User: What chemical problem does this site on the DUF411 domain-containing protein from Gemmatimonadota pose?

Model: It consists largely of loops, where glycine, cysteine and methionine lie beside charged residues. A binder must cover nonpolar patches while satisfying exposed backbone and charges. All structures and binding effects here come from computation, not experiment.

User: The target sequence is: MECPMRLRHPAFLATLLLPAVAVLGAWRHAPAPEAPPVLRVVKSATCGCCQAWADYMATQGFTVQVENREEWTALRRANGVTRELESCHTAFVDGIVVEGHVPADLVKKVLREKPKGVKGLSAPGMPRGSPGMEGPIKDRYTVYTFDAKGVKTPYAIR

The starting minibinder, 84 residues long, is: DIEGEDVDNLSFEDVGRVLRKVKKKIKKKEKLFKYFRYYSDKHGWLLKFADDEEFKEEIEEYVREAREFLKEYRRYLRRKRRNQ

Here is the predicted structure of the unmutated complex.
Amino acid sequence: MECPMRLRHPAFLATLLLPAVAVLGAWRHAPAPEAPPVLRVVKSATCGCCQAWADYMATQGFTVQVENREEWTALRRANGVTRELESCHTAFVDGIVVEGHVPADLVKKVLREKPKGVKGLSAPGMPRGSPGMEGPIKDRYTVYTFDAKGVKTPYAIR
Amino acid sequence: DIEGEDVDNLSFEDVGRVLRKVKKKIKKKEKLFKYFRYYSDKHGWLLKFADDEEFKEEIEEYVREAREFLKEYRRYLRRKRRNQ
């Protein structure tokens, strides 16, 4: 007389879980001996240069996930990105912060070498000619490492 | 349409307004698109520092460069119309 209600809960819960797993699996296009590093990019929805950098990083072997926000100063500060280190977007990969239009080779070098005390890399401001900001003018710019307190050290010049 | 704008005398705020007009018309495949994207995105970034004395000189330089881009874009539009 009242059996039908107990049989609906298990099937309903199982059905709701399957679509999420399938969607995640469908976006992995290449088998590899090790998973590609996942790069999470926080940017303004309207920042075209930020998206161009994200697209560039995807061509460099990163699995890119974009998160659009209107404001994330608290997230920057919690991760050692001080005002003088700021650029137009903030990314995260394998516990490393990447602030701005940092060339992929420098990101890969830090991930490979895991230098002591490094929280992240920054290319502060918006240097012309950096990845995602290509054009006829190329600024000379410094990429810094920084620690968790935001103390920066010159790392490379590009 | 930027034809009627006084491009030589735009303030920082006016540059933003005019760049929004360009955004409605410029296509991603055009030669000037990457310059437009740079000046548009940098305007948005510099807005956070509009009252910061440390950024005053950078904003003034940006305004001068953005005016030159907008003049070049206006010349491009005039050439494109003549060649049609």
């Amino acid at each position: 007389m009242e059996c039908p209600m107990r049989l609906r809960h298990p099937a309903f819960l199982a059905t709701l879980l399957l679509p999420a797993v399938a969607v995640l699996g469908a976006w992995r296009h290449a088998p590899a001996p090790e998973a590609p590093p996942v790069l999470r990019v926080v940017k303004s929805a309207t920042c075209g240069c930020c998206q161009a950098w994200a697209d560039y990083m995807a061509t460099q072997g990163f699995t890119v996930q974009v998160e659009n926000r209107e404001e994330w100063t608290a997230l920057r500060r919690a991760n050692g990105v001080t005002r003088e280190l700021e650029s137009c977007h903030t990314a995260f990969v394998d516990g490393i912060v990447v602030e701005g239009h940092v060339p992929a080779d420098l990101v890969k070098k830090v991930l490979r070498e895991k230098p002591k005390g490094v929280k992240g890399l920054s290319a502060p401001g918006m240097p012309r000619g950096s990845p995602g900001m290509e054009g006829p003018i190329k600024d000379r710019y410094t990429v810094y490492t920084f620690d968790a307190k935001g103390v920066k050290t010159p790392y490379a010049i590009r | 349409d930027i034809e009627g704008e006084d491009v030589d005398n735009l303030s920082f705020e006016d540059v933003g307004r005019v760049l929004r007009k360009v955004k409605k018309k410029i296509k991603k495949k055009e030669k000037l698109f990457k310059y437009f994207r740079y000046y548009s995105d940098k305007h948005g970034w510099l807005l956070k520092f509009a009252d910061d004395e440390e950024f005053k000189e950078e904003i003034e330089e940006y305004v001068r460069e953005a005016r030159e881009f907008l003049k070049e874009y206006r010349r491009y539009l005039r050439r494109k119309r003549r060649n049609q």

Is aspartate in place of the binder's Lys42 an improvement?

Model: No, it is predicted to be a large step backward. Lys42, on helix 2, the main contact helix, rests against target Met126. The variant has no reliable bound position. Aspartate shortens the side chain and reverses its charge, and either could matter.

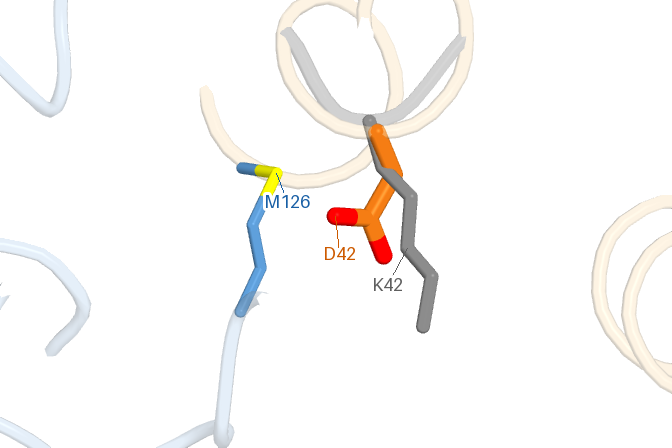
Aspartate replacing Lys42 near Met126, overlaid on the earlier pose, with the old side chain gray, the new orange and target residues blue. Throughout, dashed lines are the polar contacts of just the one model drawn; the text counts only contacts that most of the models share.

User: Does glutamate in place of Lys34, with threonine in place of Arg37, hurt binding?

Model: Yes, predicted binding suffers badly, and no dependable pose emerges. Lys34 only grazes target Glu134, while Arg37 lies against target Gly48 and Cys49. Charge repulsion at 34 or lost reach at 37 could be responsible.

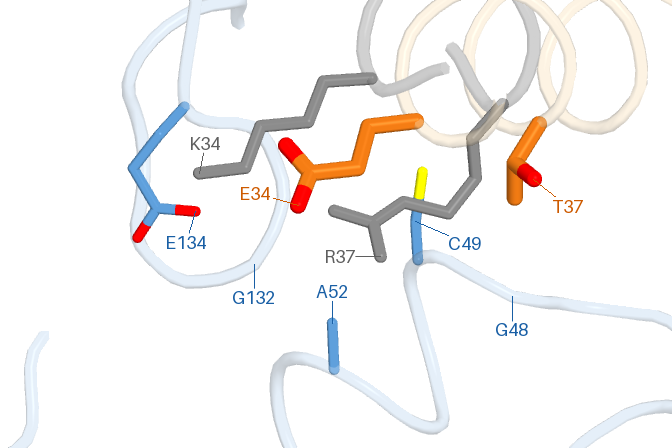
Glutamate 34 and threonine 37 overlaid on the earlier pose, near target Gly48, Cys49 and Glu134.

User: How would binding shift with glutamine in place of Gly44?

Model: It is predicted to strengthen. Gly44, on helix 2, has no lasting contact, whereas glutamine hydrogen-bonds to target Thr46. Its amide apparently reaches an unused polar partner. This variant becomes the working design.

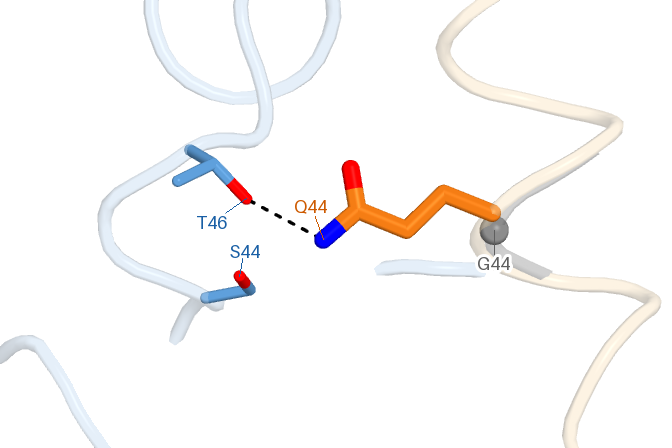
Glutamine replacing Gly44, beside target Ser44 and Thr46.

User: Is aspartate in place of Ser11, with arginine in place of Lys48, an improvement?

Model: Yes, a predicted improvement, and both are kept. Loop position 11 makes no stable target contact either way. Arginine retains lysine's salt bridge to target Glu86, still sits near the like-charged target Arg76, and adds a hydrogen bond to target Thr73. Its broader hydrogen-bonding group may help, though this pairing cannot assign credit.

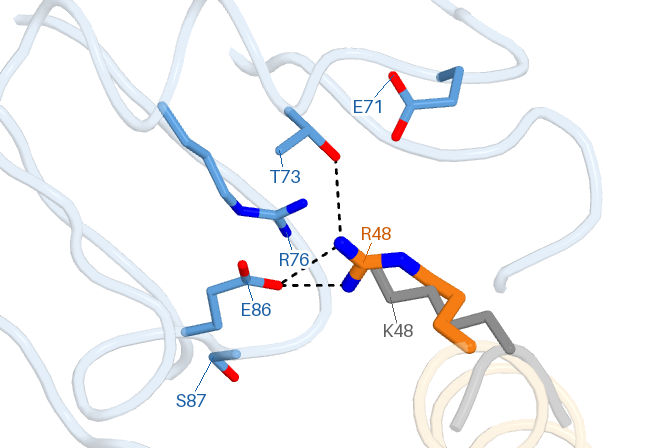
Arginine replacing Lys48, with target Thr73, Arg76 and Glu86.

User: Does alanine in place of Tyr35, with threonine in place of Trp45, hurt binding?

Model: Yes, severely in the prediction, which cannot place the binder with confidence. Tyr35 lies on target Gly135 and Pro136. Trp45 covers target Ser87, Cys88, Gly125 and Met126 and hydrogen-bonds to the Ser87 backbone. Removing both rings probably sacrifices too much buried surface.

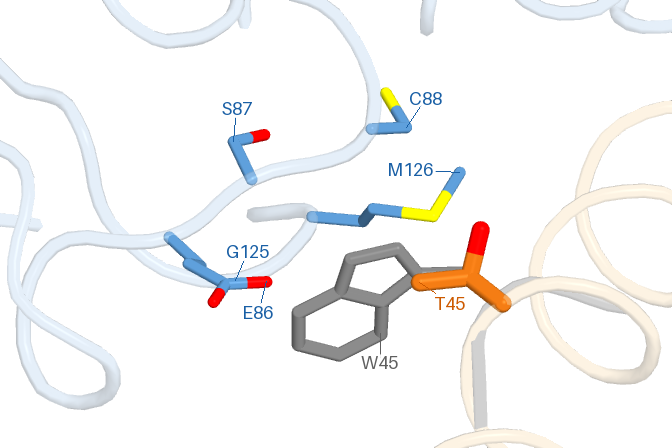
Threonine replacing Trp45, overlaid on the earlier pose near target Ser87, Cys88, Gly125 and Met126.

User: How would binding shift with tryptophan in place of Asp41, isoleucine in place of Trp45 and tyrosine in place of Asp52?

Model: It is expected to weaken sharply, with no trustworthy pose. Asp41 fits against target Cys47 and Cys49 and hydrogen-bonds to the backbone of target Gly48 and Cys49, where a carboxylate can accept bonds from amide groups. Asp52, in a loop, forms a salt bridge with target Arg83. Both carboxylates disappear along with the ring at 45, so the cause cannot be singled out.

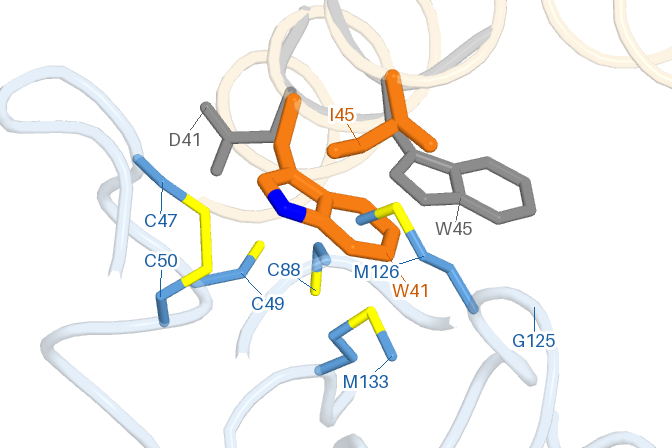
Tryptophan 41 and isoleucine 45 overlaid on the earlier pose, near target Cys47, Cys49, Cys88 and Met126.

User: Is valine in place of Arg37, with leucine in place of Arg48, an improvement?

Model: No, the prediction shows a major setback and no settled pose. Valine probably cannot match Arg37's reach toward target Gly48 and Cys49, and leucine cannot form Arg48's polar bonds to target Glu86 and Thr73.

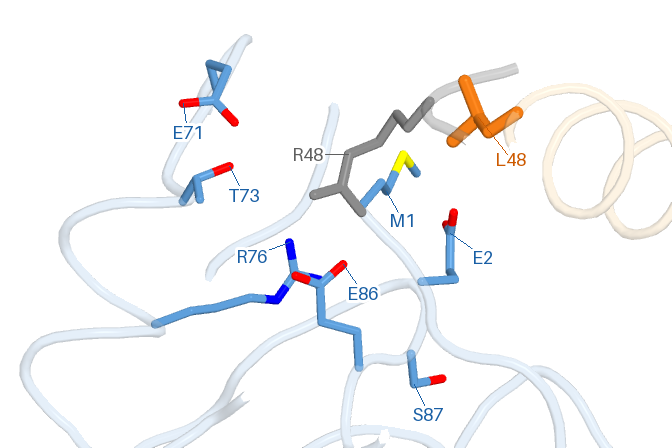
Leucine replacing Arg48, with target Thr73, Arg76 and Glu86.

User: Does isoleucine in place of Tyr38, with tryptophan in place of Lys42, hurt binding?

Model: Yes, modelled binding drops steeply. Tyr38 contacts target Met126, Arg128 and Met133 and hydrogen-bonds to the Met126 backbone. Isoleucine touches only target Cys49 and Met133, while tryptophan 42 spans Met126 and Arg128. Target Arg128 also trades a hydrogen bond with binder Tyr39 for a salt bridge with binder Glu61. The new contacts apparently fail to make up for the old.

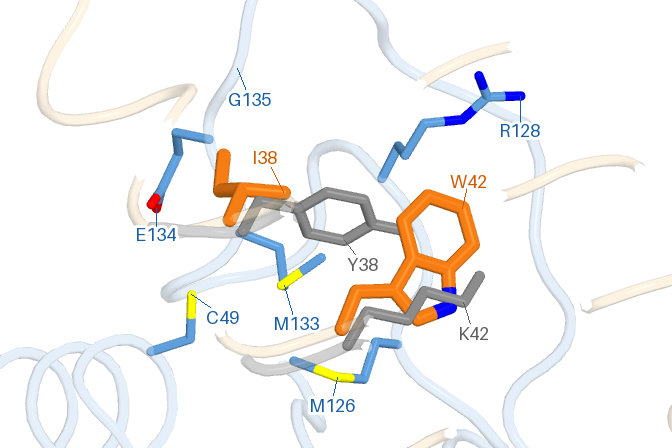
Isoleucine 38 and tryptophan 42, with target Cys49, Met126, Arg128 and Met133.

User: How would binding shift with leucine in place of Lys34, serine in place of Tyr35 and tyrosine in place of Trp45?

Model: It is predicted to strengthen, and all three enter the working design. Leucine settles against target Glu134 and Gly135, while serine just brushes target Pro136. Tyrosine still covers target Ser87, Gly125 and Met126, but loses tryptophan's hydrogen bond and its contact with target Cys88.

Elsewhere, binder Arg37 and Arg48 gain backbone hydrogen bonds to target Gly132 and Ser87, respectively, and binder Phe49 meets target Glu86. Binder Tyr38 lets go of Met126, and Tyr39 loses its bond to Arg128. The gain may come from this overall resettling.

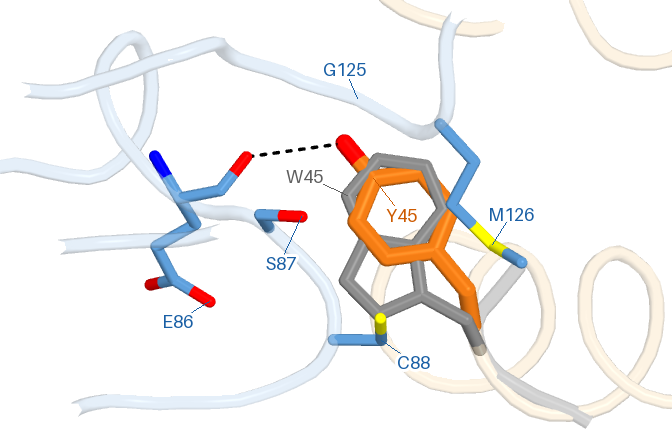
Tyrosine replacing Trp45, with target Ser87, Cys88, Gly125 and Met126.

User: Is glutamate in place of Gln44, with lysine in place of Arg48, an improvement?

Model: No, predicted binding is on par, so the working design stays. Glutamate hydrogen-bonds to target Ser44 and Thr46, as glutamine does. Lysine keeps the salt bridge to target Glu86 but loses the Ser87 backbone bond. Binder Tyr45 gains contact with target Cys88, while binder Phe49 and Asp52 lose packing around target Arg83 and Glu86.

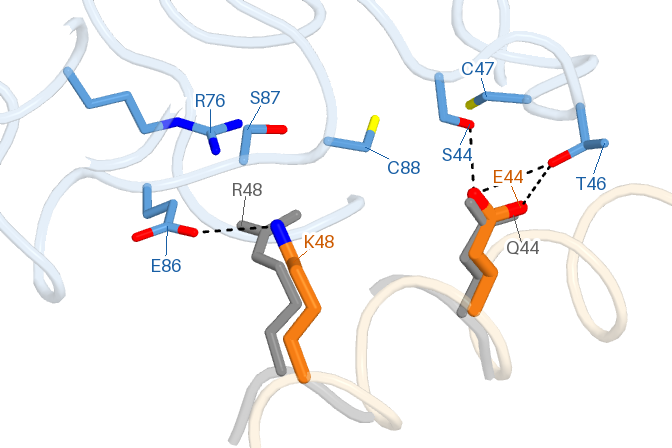
Glutamate 44 and lysine 48, with target Ser44, Thr46, Glu86 and Ser87.

User: Does glutamine in place of Arg37, with lysine in place of Tyr45, hurt binding?

Model: Yes, heavily by prediction, leaving the pose uncertain. Arg37's contacts with target Gly48, Cys49 and Gly132 are disturbed, and a flexible, charged chain replaces the ring over target Gly125 and Met126. Either could explain the loss.

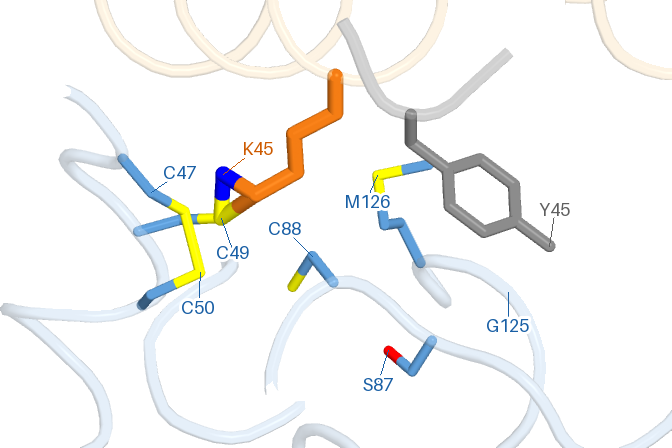
Lysine replacing Tyr45, with target Ser87, Gly125 and Met126.

User: How would binding shift with only lysine in place of Arg48?

Model: It is expected to weaken greatly. The salt bridge to target Glu86 survives, but the Ser87 backbone bond goes, as does some packing by binder Phe49 and Asp52. Binder Tyr45 again gains target Cys88. Similar changes accompany level predicted binding when glutamate occupies 44, so that residue may compensate, though the contacts do not show how.

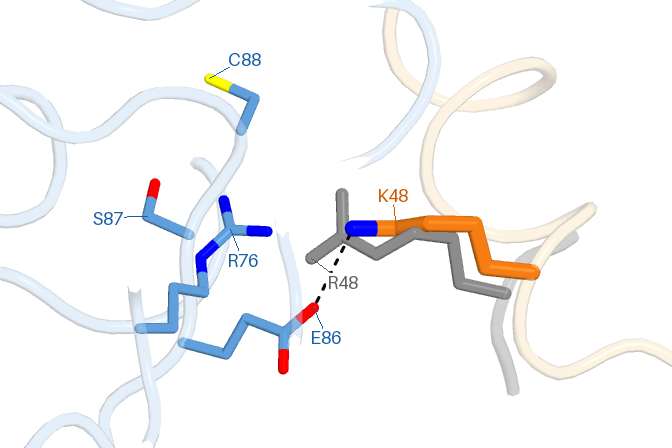
Lysine replacing Arg48, with target Arg76, Glu86 and Ser87.

User: Is asparagine in place of Leu34 an improvement?

Model: No, it is modelled as about equal and is not kept. Asparagine merely skims target Glu134, giving up leucine's packing there and on Gly135. Binder Tyr38 regains its packing and backbone bond with target Met126, which may offset that.

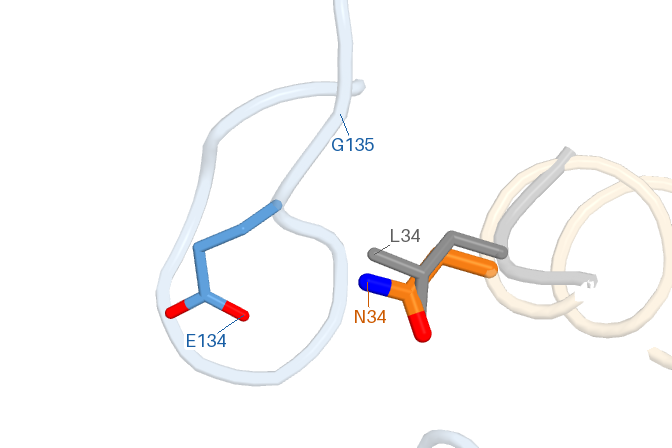
Asparagine replacing Leu34, beside target Glu134 and Gly135.

User: Does valine in place of Tyr38 hurt binding?

Model: Yes, the predicted loss is large, with no convincing pose. Tyrosine lies against target Arg128 and Met133, both good partners for an aromatic face. Valine, like isoleucine earlier, probably lacks the breadth to span them.

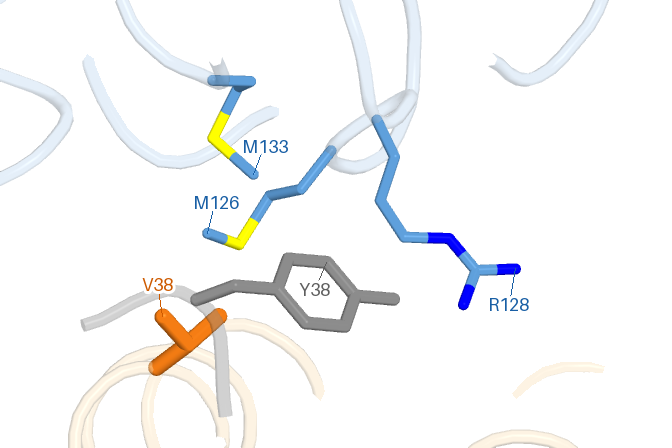
Valine replacing Tyr38, overlaid on the earlier pose near target Met126, Arg128 and Met133.

User: How would binding shift with serine in place of Arg48?

Model: It is predicted to weaken markedly. Serine holds no target contact, forfeiting the bonds to target Glu86 and Ser87, and binder Glu65 on helix 3 loses its salt bridge to target Arg128. Removing the positive charge near target Arg76 apparently cannot compensate.

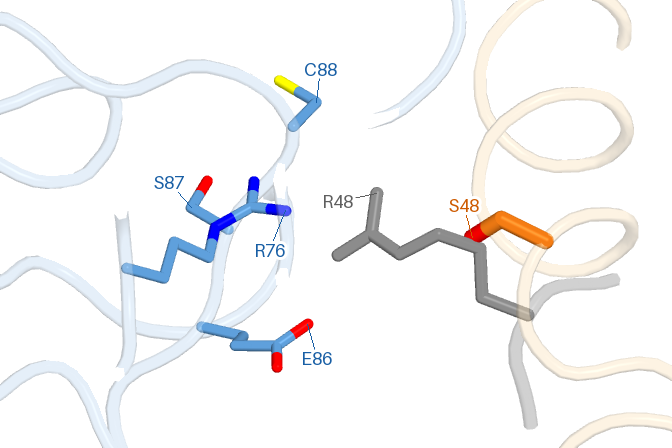
Serine replacing Arg48, with target Arg76, Glu86 and Ser87.

User: Which design is best overall, and what does this target want?

Model: The best carries Asp11, Leu34, Ser35, Gln44, Tyr45 and Arg48. It has a confidently modelled interface and far better predicted binding than the start.

Its sequence is: DIEGEDVDNLDFEDVGRVLRKVKKKIKKKEKLFLSFRYYSDKHQYLLRFADDEEFKEEIEEYVREAREFLKEYRRYLRRKRRNQ

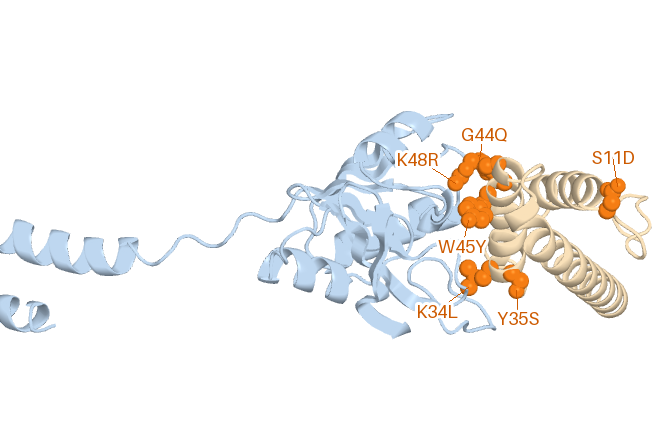
The whole final complex, with the target pale blue, the binder pale orange and side chains differing from the start as orange spheres.

The predictions favor an interface carried by helix 2, with tyrosine at 38 against target Arg128 and Met133, lysine at 42 on target Met126, and glutamine at 44 for target Ser44 and Thr46. Arginine at 48 suits target Glu86 and the Ser87 backbone.

They also favor keeping an aromatic ring at 45, Arg37 and Asp41 by target Gly48 and Cys49, and Asp52 by target Arg83, although these change only in combinations. Phe49 and Glu65 add contacts but are untested, and positions 34 and 35 appear more forgiving.

The replacements to avoid, by these predictions, are small branched residues at 38, aspartate at 42, and serine or a lone switch to lysine at 48. Less certainly, the same goes for shortening Arg37 or removing the ring at 45.